# Side-chain swaps in a minibinder against a Pseudomonadota oxidoreductase

The target is an oxidoreductase from Pseudomonadota, possibly one domain of it.

Target sequence: MALKADATDAAGLTRAINEAADRFGRLDILVNSAGVLAMGPLDQFTLDDFDRTVAVNVRSVFVASQAAARRMVDGGRIINIGSTNAQRMPFAGGAAYAMSKSALVGLVKGLARDLGPRSITVNNVSPGPVDTEMNPEAGDFAAALHGLMAIPRHGKADEIAGMVAYLAGPEAAFVTGADLLIDGGFAA

Starting binder: MSDERIFVVEVPSEDGDIYVLAAPASDPPTASDLSDALAHVVREGDSVRIVDARGEELASDEDIRDVR

Backbone model:
């Protein structure tokens, strides 16, 4: 099933998650996917872009986690797609983005304390550059990224999905409150 | 059997919409089940598609309902 809500409509996002849980009768795993990326010179970066970045990358993740936790079975999973840019921002123009992804580092620590008694784990999977339509491996910028990495290539979607599957599985029940880098050593 | 785990993905878009996808997954879930963790929104004119990291369609305009 697929539902749409406005990022600034917390009640709408909450209803969407409630409808998903109602449709299937349970909720086991929440993934908060990658957010939006706004970059630009500090003196030209608009407050509209700042507010959108916070609403989408931070506030919506909290709202979705809160709504999901009310419906989630004990032993459930909350997994956020973070970013290596929470740990290292080597490029100009990324202050709001880096701030927004860094907020998730603190968020999972708090949620892990709140939800640990229910055996619900809360973690970030924080990739470096991944080969997607939004971040193609074949551009000039890609070469600059690879120069910063210990493993000088983009990650593959299947590599990230593999870490998410591990965290969602039974063997990861003791992993919680963690920001887990899968970034080819970008932040090392 | 109750072998399925219910997987929900919150997928933001750059225009301020957030999409909620929900589907069953295996227990334990596989990497293939969770490839939607990297889902993103593609706009093509007035059309909206939600795709995985490989560009495979997960939902289109006709599948998406506004919760209001």
């Amino acid at each position: 099933m697929a539902l749409k809500a406005d990022a600034t409509d917390a009640a709408g996002l909450t209803r969407a998650i409630n409808e998903a849980a109602d449709r299937f009768g349970r909720l086991d795993i929440l993934v908060n996917s990658a957010g939006v990326l706004a970059m630009g010179p500090l003196d030209q970066f608009t407050l509209d872009d700042f507010d959108r970045t916070v609403a989408v990358n931070v506030r919506s993740v909290f709202v979705a986690s809160q709504a999901a936790a009310r419906r989630m079975v004990d032993g459930g999973r909350i997994i956020n797609i973070g970013s290596t840019n929470a740990q290292r921002m080597p490029f100009a123009g990324g202050a709001a983005y880096a701030m927004s992804k860094s907020a998730l580092v603190g968020l999972v620590k708090g949620l892990a304390r709140d939800l640990g008694p229910r055996s619900i784990t809360v973690n970030n999977v924080s990739p470096g550059p991944v080969d997607t339509e939004m971040n193609p491996e074949a551009g000039d910028f890609a070469a600059a990224l690879h120069g910063l990495m210990a493993i000088p290539r983009h990650g593959k979607a299947d590599e990230i999905a593999g870490m998410v599957a591990y965290l969602a599985g039974p063997e990861a029940a003791f992993v919680t409150g963690a920001d887990l880098l899968i970034d080819g050593g970008f932040a090392a | 059997m109750s072998d399925e785990r219910i997987f929900v993905v919150e997928v933001p878009s750059e225009d301020g919409d957030i999409y909620v996808l929900a589907a069953p997954a295996s227990d334990p879930p596989t990497a293939s089940d969770l490839s939607d963790a990297l889902a993103h929104v593609v706009r093509e004119g007035d059309s909206v598609r939600i795709v995985d990291a490989r560009g495979e369609e997960l939902a289109s305009d006709e599948d998406i309902r506004d919760v209001r």

All structures and outcomes here are computed predictions, assessed at the interface, rather than measurements.

## Trial 1: I64Q

Binder loop residue I64 grazes target A2, L3 and K4. With glutamine there, the design scores below the starting binder. Q64 makes little contact, and neighboring binder R65 loses its backbone hydrogen bonds to target A2 and K4, so the swap may unsettle the loop's pairing with that strand.

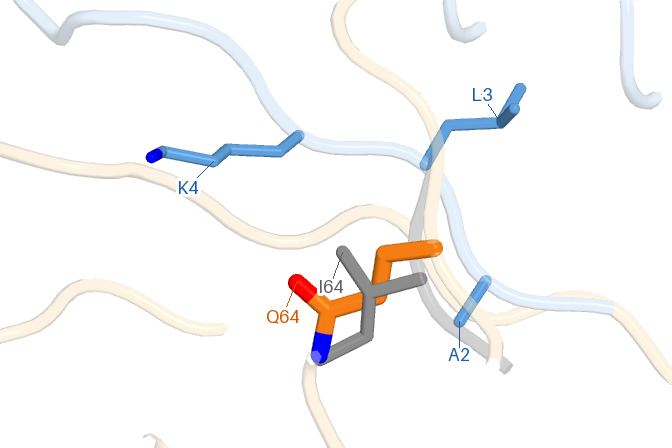
I64Q beside target A2, L3 and K4, with the old side chain gray, the new one orange and target residues blue. The close-ups each come from a single predicted structure, whose polar contacts are dashed; the text follows the consensus of the predictions, so the two can differ.

## Trial 2: A22I, S35R

A22, in the binder's second strand, touches target M1, A20 and F24, while helical S35 brushes target A161. The pair brings a predicted loss. I22 additionally reaches target L3 and R35 forms a salt bridge with target D158, but binder P24 leaves target F24. Crowding near F24 is one possible cause.

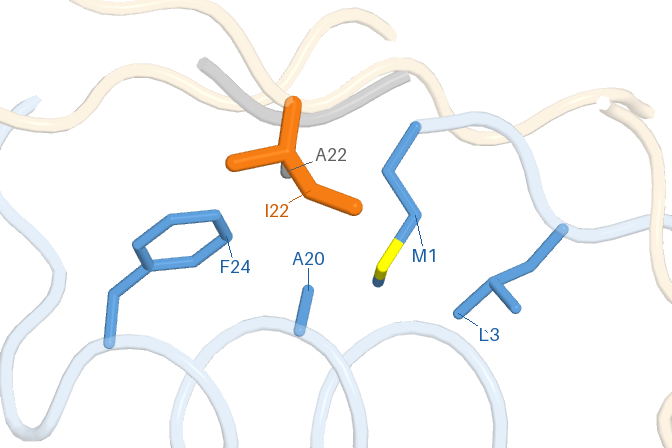
A22I with target M1, L3, A20 and F24.

## Trial 3: I6W, V9E

In the binder's first strand, I6 rests against target F24 and R26, and V9 lightly touches target V31 and S33. The modelled interaction gets weaker. W6 finds no new partners, while E9 hydrogen-bonds to target S33. Binder P24 again loses target F24, so tryptophan's bulk may be responsible, as may a charge placed beside nonpolar target V31.

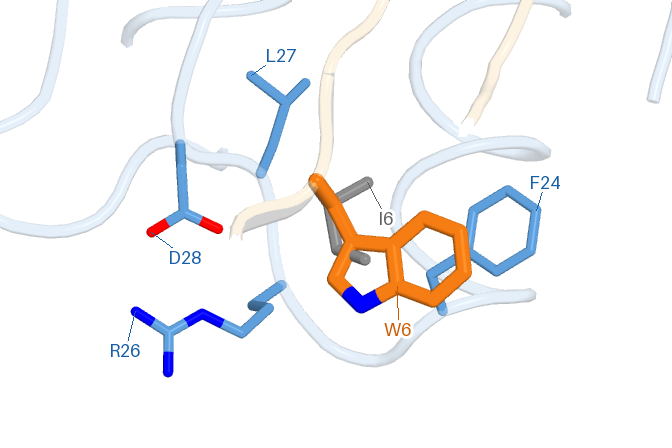
I6W with target F24, R26, L27 and D28.

## Trial 4: I6R, V20M, A53Y

Binder I6 lies against target F24 and R26, V20 against target A16, and loop residue A53 just reaches target T132 and A157. The calculation disfavors this combination. R6 keeps the same partners, M20 adds target L13 and I17, and Y53 hydrogen-bonds to target D158. However, binder F7, E10 and P12 lose contacts, suggesting that the larger side chains shift the first strand.

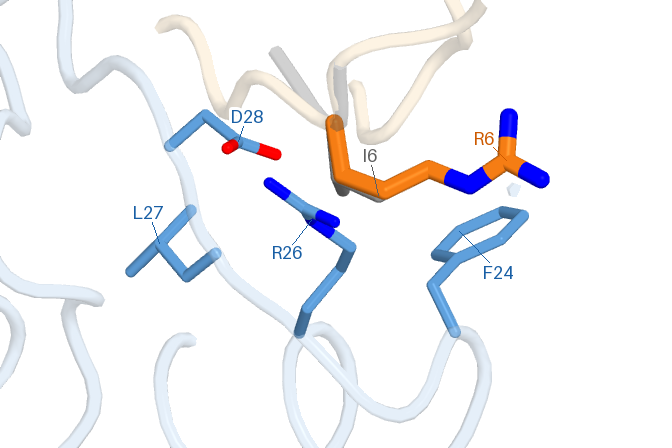
I6R with target F24, R26, L27 and D28.

## Trial 5: V20I, A22M

Binder V20 and A22 pair through their backbones with target L3 and M1, and face the target helix carrying A16 and A20. Predicted affinity decreases. I20 gains target L13 and I17, and M22 gains target L3 but loses the backbone bond to M1. Extra bulk may pry the end of the strand away.

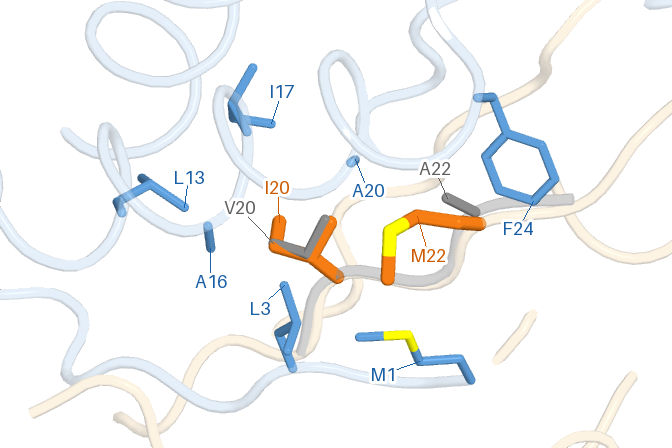
V20I and A22M with target M1, L3, L13, A16, I17, A20 and F24.

## Trial 6: V20P

Binder V20 touches target A16 and hydrogen-bonds to the backbone of target L3. Proline scores about level with the best design so far, and is not kept. P20 retains both contacts, presumably bonding through its carbonyl because it has no backbone NH. Its compact ring seems to fit the space.

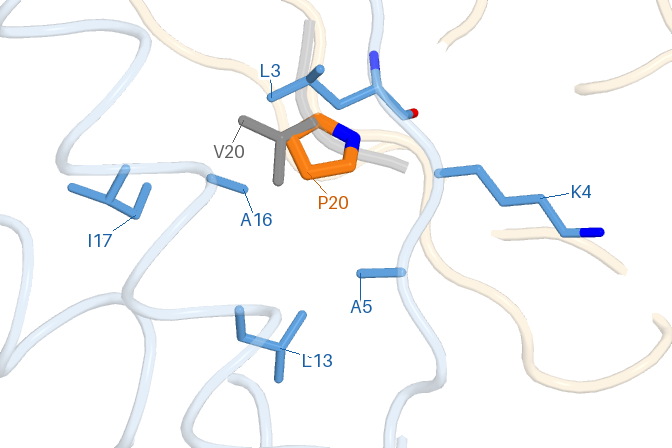
V20P with target L3, K4, A5, L13, A16 and I17.

## Trial 7: R5Q, R68M

Binder R5 touches target D28 and I29 and hydrogen-bonds to the backbone of target A168, but sits near positively charged target R77. Terminal R68 bonds through its backbone to target R15. The prediction hardly moves, and neither swap is retained. Q5 touches only D28, so relief from repulsion may offset its lost contacts. M68 keeps the backbone bond, which needs no particular side chain.

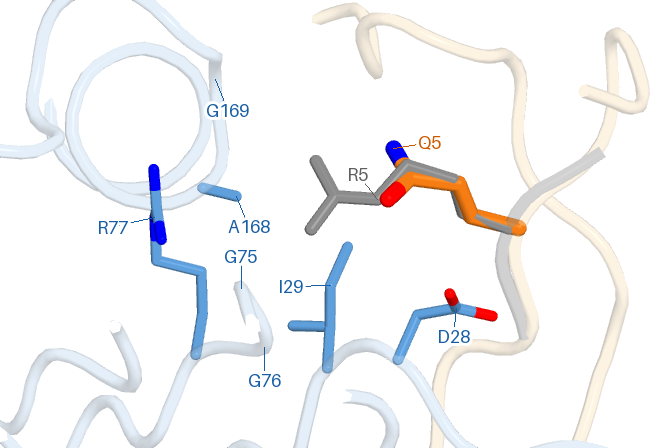
R5Q with target D28, I29, R77 and A168, among others.

## Trial 8: V42Y, A53K, D63F

All three binder residues are peripheral: V42 skims target E133, A53 target T132 and A157, and D63 target A2. The design scores far below the best design so far. None of the new side chains holds a steady target contact, and binder E10 and P12 lose some of theirs. The size of the loss is not explained by these contacts.

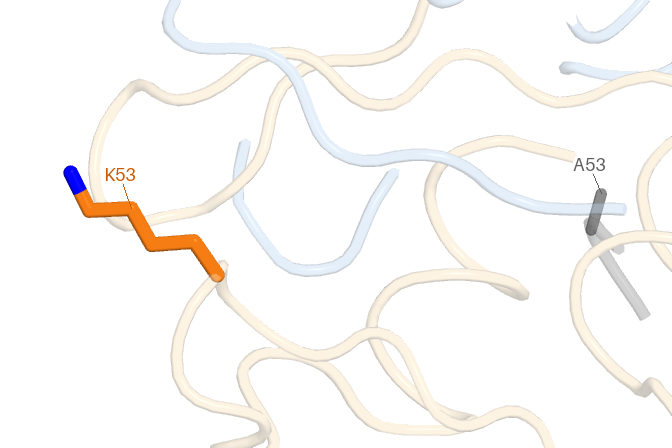
A53K, with the old binder laid onto the new pose and no target residue close enough to draw.

## Trial 9: E10K, I18V

Binder E10, in the first strand, touches target N32 and hydrogen-bonds to target S60, while I18, in the second, meets target A7 and L13. The modelled interaction is essentially unchanged, so both swaps are dropped. K10 keeps the S60 bond and reaches target L13, V61 and A64, whereas V18 loses L13. The effects may cancel, but a negative charge at position 10 appears dispensable.

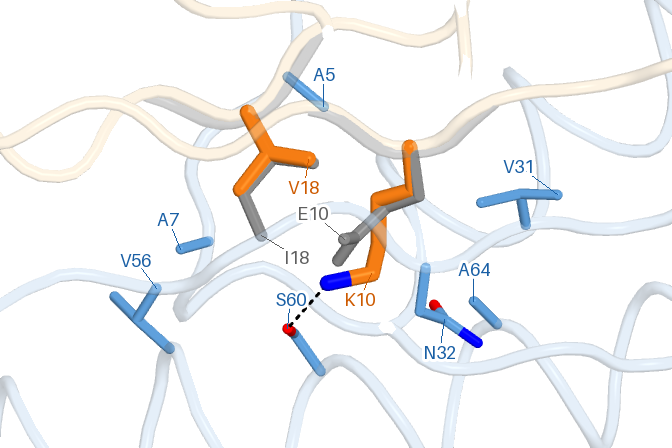
E10K and I18V with target A5, A7, V31, N32, V56, S60 and A64.

## Trial 10: D17E

Binder D17, in the second strand, touches target K4 and lies near negatively charged target D6. The calculation shows no real preference, and aspartate stays. E17 loses the K4 contact and remains near D6, so lengthening the acid probably leaves the repulsion in place.

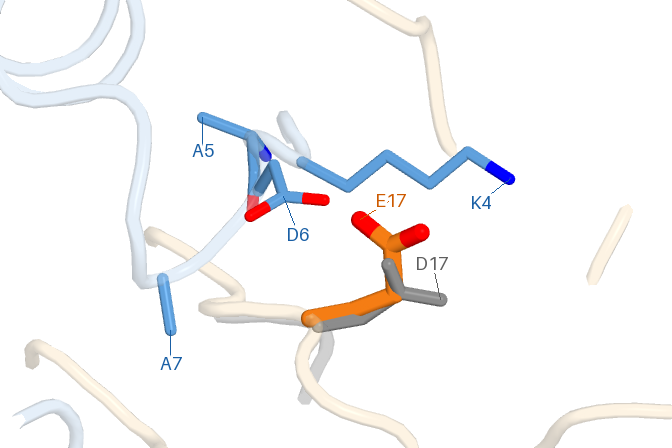
D17E with target K4, A5, D6 and A7.

## Trial 11: L34M

L34, on the binder's helix, sits against V164 and A165 of a target helix. Methionine gives a predicted gain and is carried forward. M34 has the same partners, so the contacts alone do not explain the result. Its flexible, unbranched chain may fit this nonpolar surface more closely.

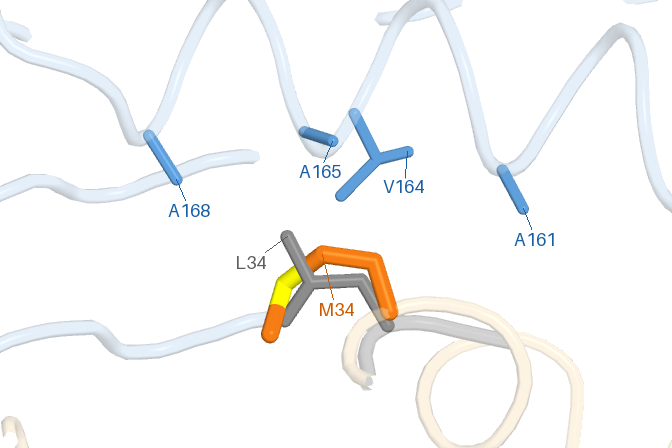
L34M with target A161, V164, A165 and A168.

## Trial 12: R5E, M34I, R65D

Binder R5 contacts target D28, I29 and A168, and M34 covers target V164 and A165. Loop residue R65 starts out touching target L3 and forming a salt bridge with target E19. Predicted affinity falls, and the L34M design stands. E5 puts a negative charge beside target D28, D65 keeps only its backbone bonds, and I34 adds target A161. The charge reversals are plausible causes, though the loss of methionine could also contribute.

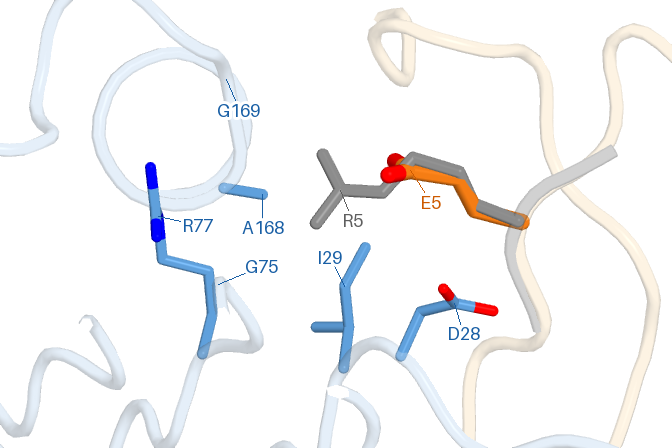
R5E with target D28, I29, G75, R77, A168 and G169.

## Trial 13: E10N, E14D, I18A

Binder E10 hydrogen-bonds to target S60, loop residue E14 grazes target R52 and M134, and I18 touches target A7 and L13. The calculation favors these swaps, and all join L34M in the best design so far. N10 hydrogen-bonds to target N32 and touches target L13 and A64, D14 settles against target V36 and R52, and A18 keeps L13 and its backbone bond to target A5. Shorter side chains may let the hairpin sit closer, but no single swap can be credited.

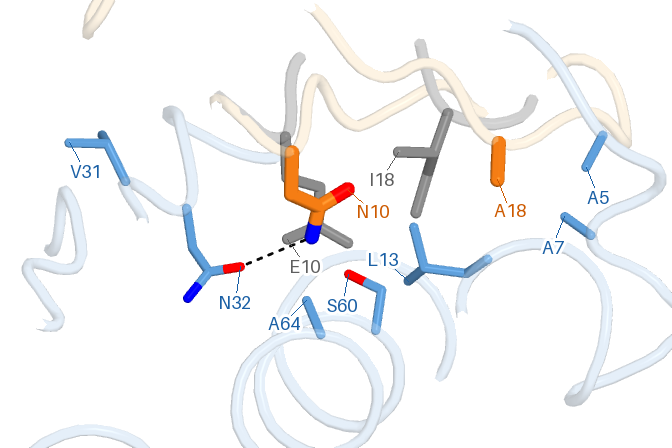
E10N and I18A with target A5, A7, L13, V31, N32, S60 and A64.

## Trial 14: A31R

A31, on the binder's helix, touches target A161. Arginine leaves predicted affinity about the same and is not adopted. R31 extends to target D158 and G162 without forming a salt bridge, so the added contact is probably too loose to matter.

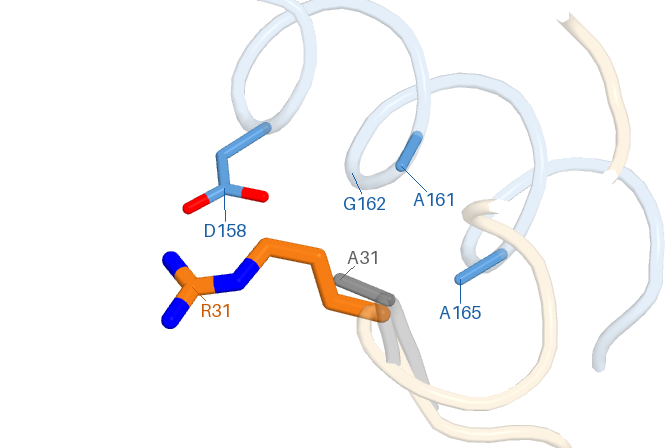
A31R with target D158, A161, G162 and A165.

## Trial 15: D17F, A23R

In the binder's second strand, D17 lies near the like charge of target D6, and A23 only brushes target F24. The modelled interaction gets stronger, and both swaps are kept. F17 lies against target K4 and A5, while R23 still makes little contact. Replacing a repelled acid with a nonpolar ring is the likelier cause, consistent with the neutral result for D17E, although D17F is not tested alone.

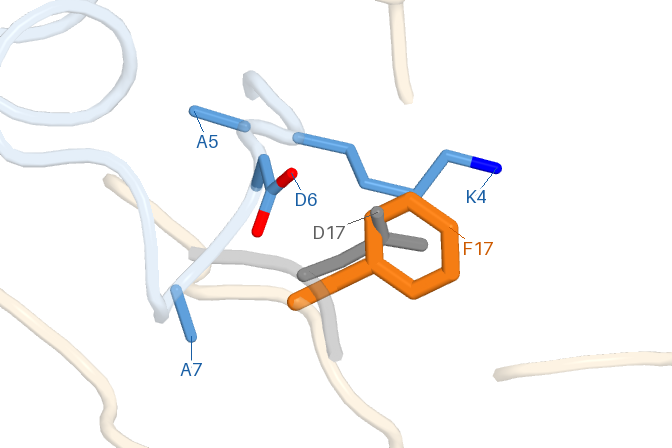
D17F with target K4, A5, D6 and A7.

## Trial 16: A18V, V67H

Binder A18 touches target L13, and V67, in the C-terminal loop, nestles among target L3, A5, R15 and A16. The pair scores below the best design so far. V18 adds side-chain contact with target A5 and A7, but binder N10 loses target L13. H67 hydrogen-bonds to target E19 while giving up A5, R15 and A16. Lost nonpolar packing at position 67 or crowding at 18 could account for the result.

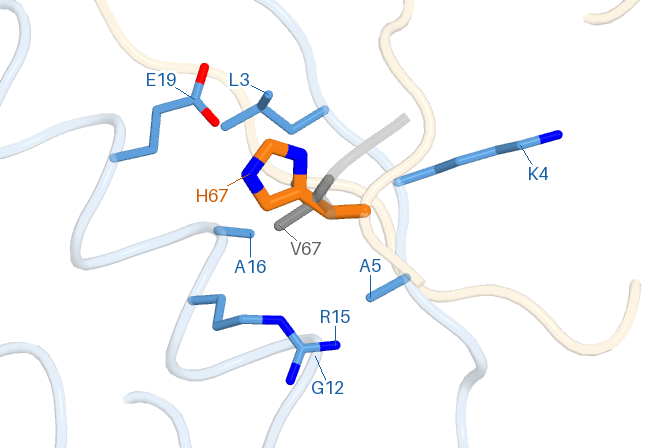
V67H with target L3, K4, A5, G12, R15, A16 and E19.

## The resulting design

The best design overall comes from trial 15 and carries E10N, E14D, D17F, I18A, A23R and L34M. It scores far above the starting binder, and its interface is predicted with confidence.

Final binder: MSDERIFVVNVPSDDGFAYVLARPASDPPTASDMSDALAHVVREGDSVRIVDARGEELASDEDIRDVR

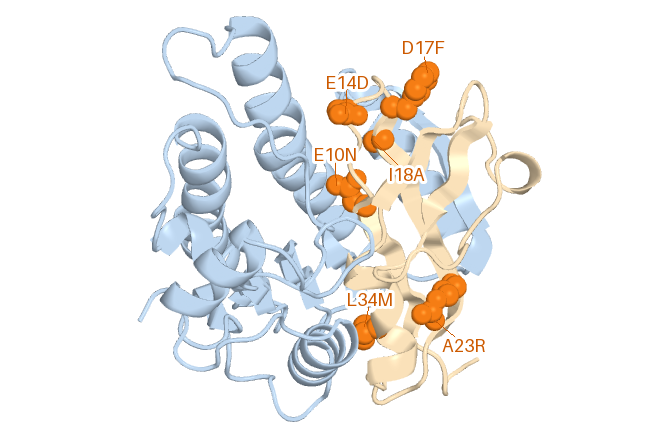
The final complex, with the target pale blue, the binder pale orange and side chains that differ from the start as orange spheres.

## What the predictions favor

Backbone pairing carries much of the modelled interface. Binder positions 6, 8 and 10 pair with target D28 to S33, and positions 16, 18, 20 and 22 with target M1 to A7, which positions 65 and 67 also engage.

The predictions favor methionine at binder position 34, against target V164 and A165, with nonpolar L38 nearby. Swaps favored in combination place short side chains at 10, 14 and 18, and phenylalanine instead of an acid at 17. Compact nonpolar residues appear to suit 20, 22 and 67, and isoleucine is preferred to glutamine at 64.

Designs with larger residues at 6, 20, 22 or 53, or acids at 5 and 65, are disfavored, though these swaps are only tested in groups. Added contacts alone do not ensure a predicted gain, particularly when they disturb the strand pairing or neighboring packing.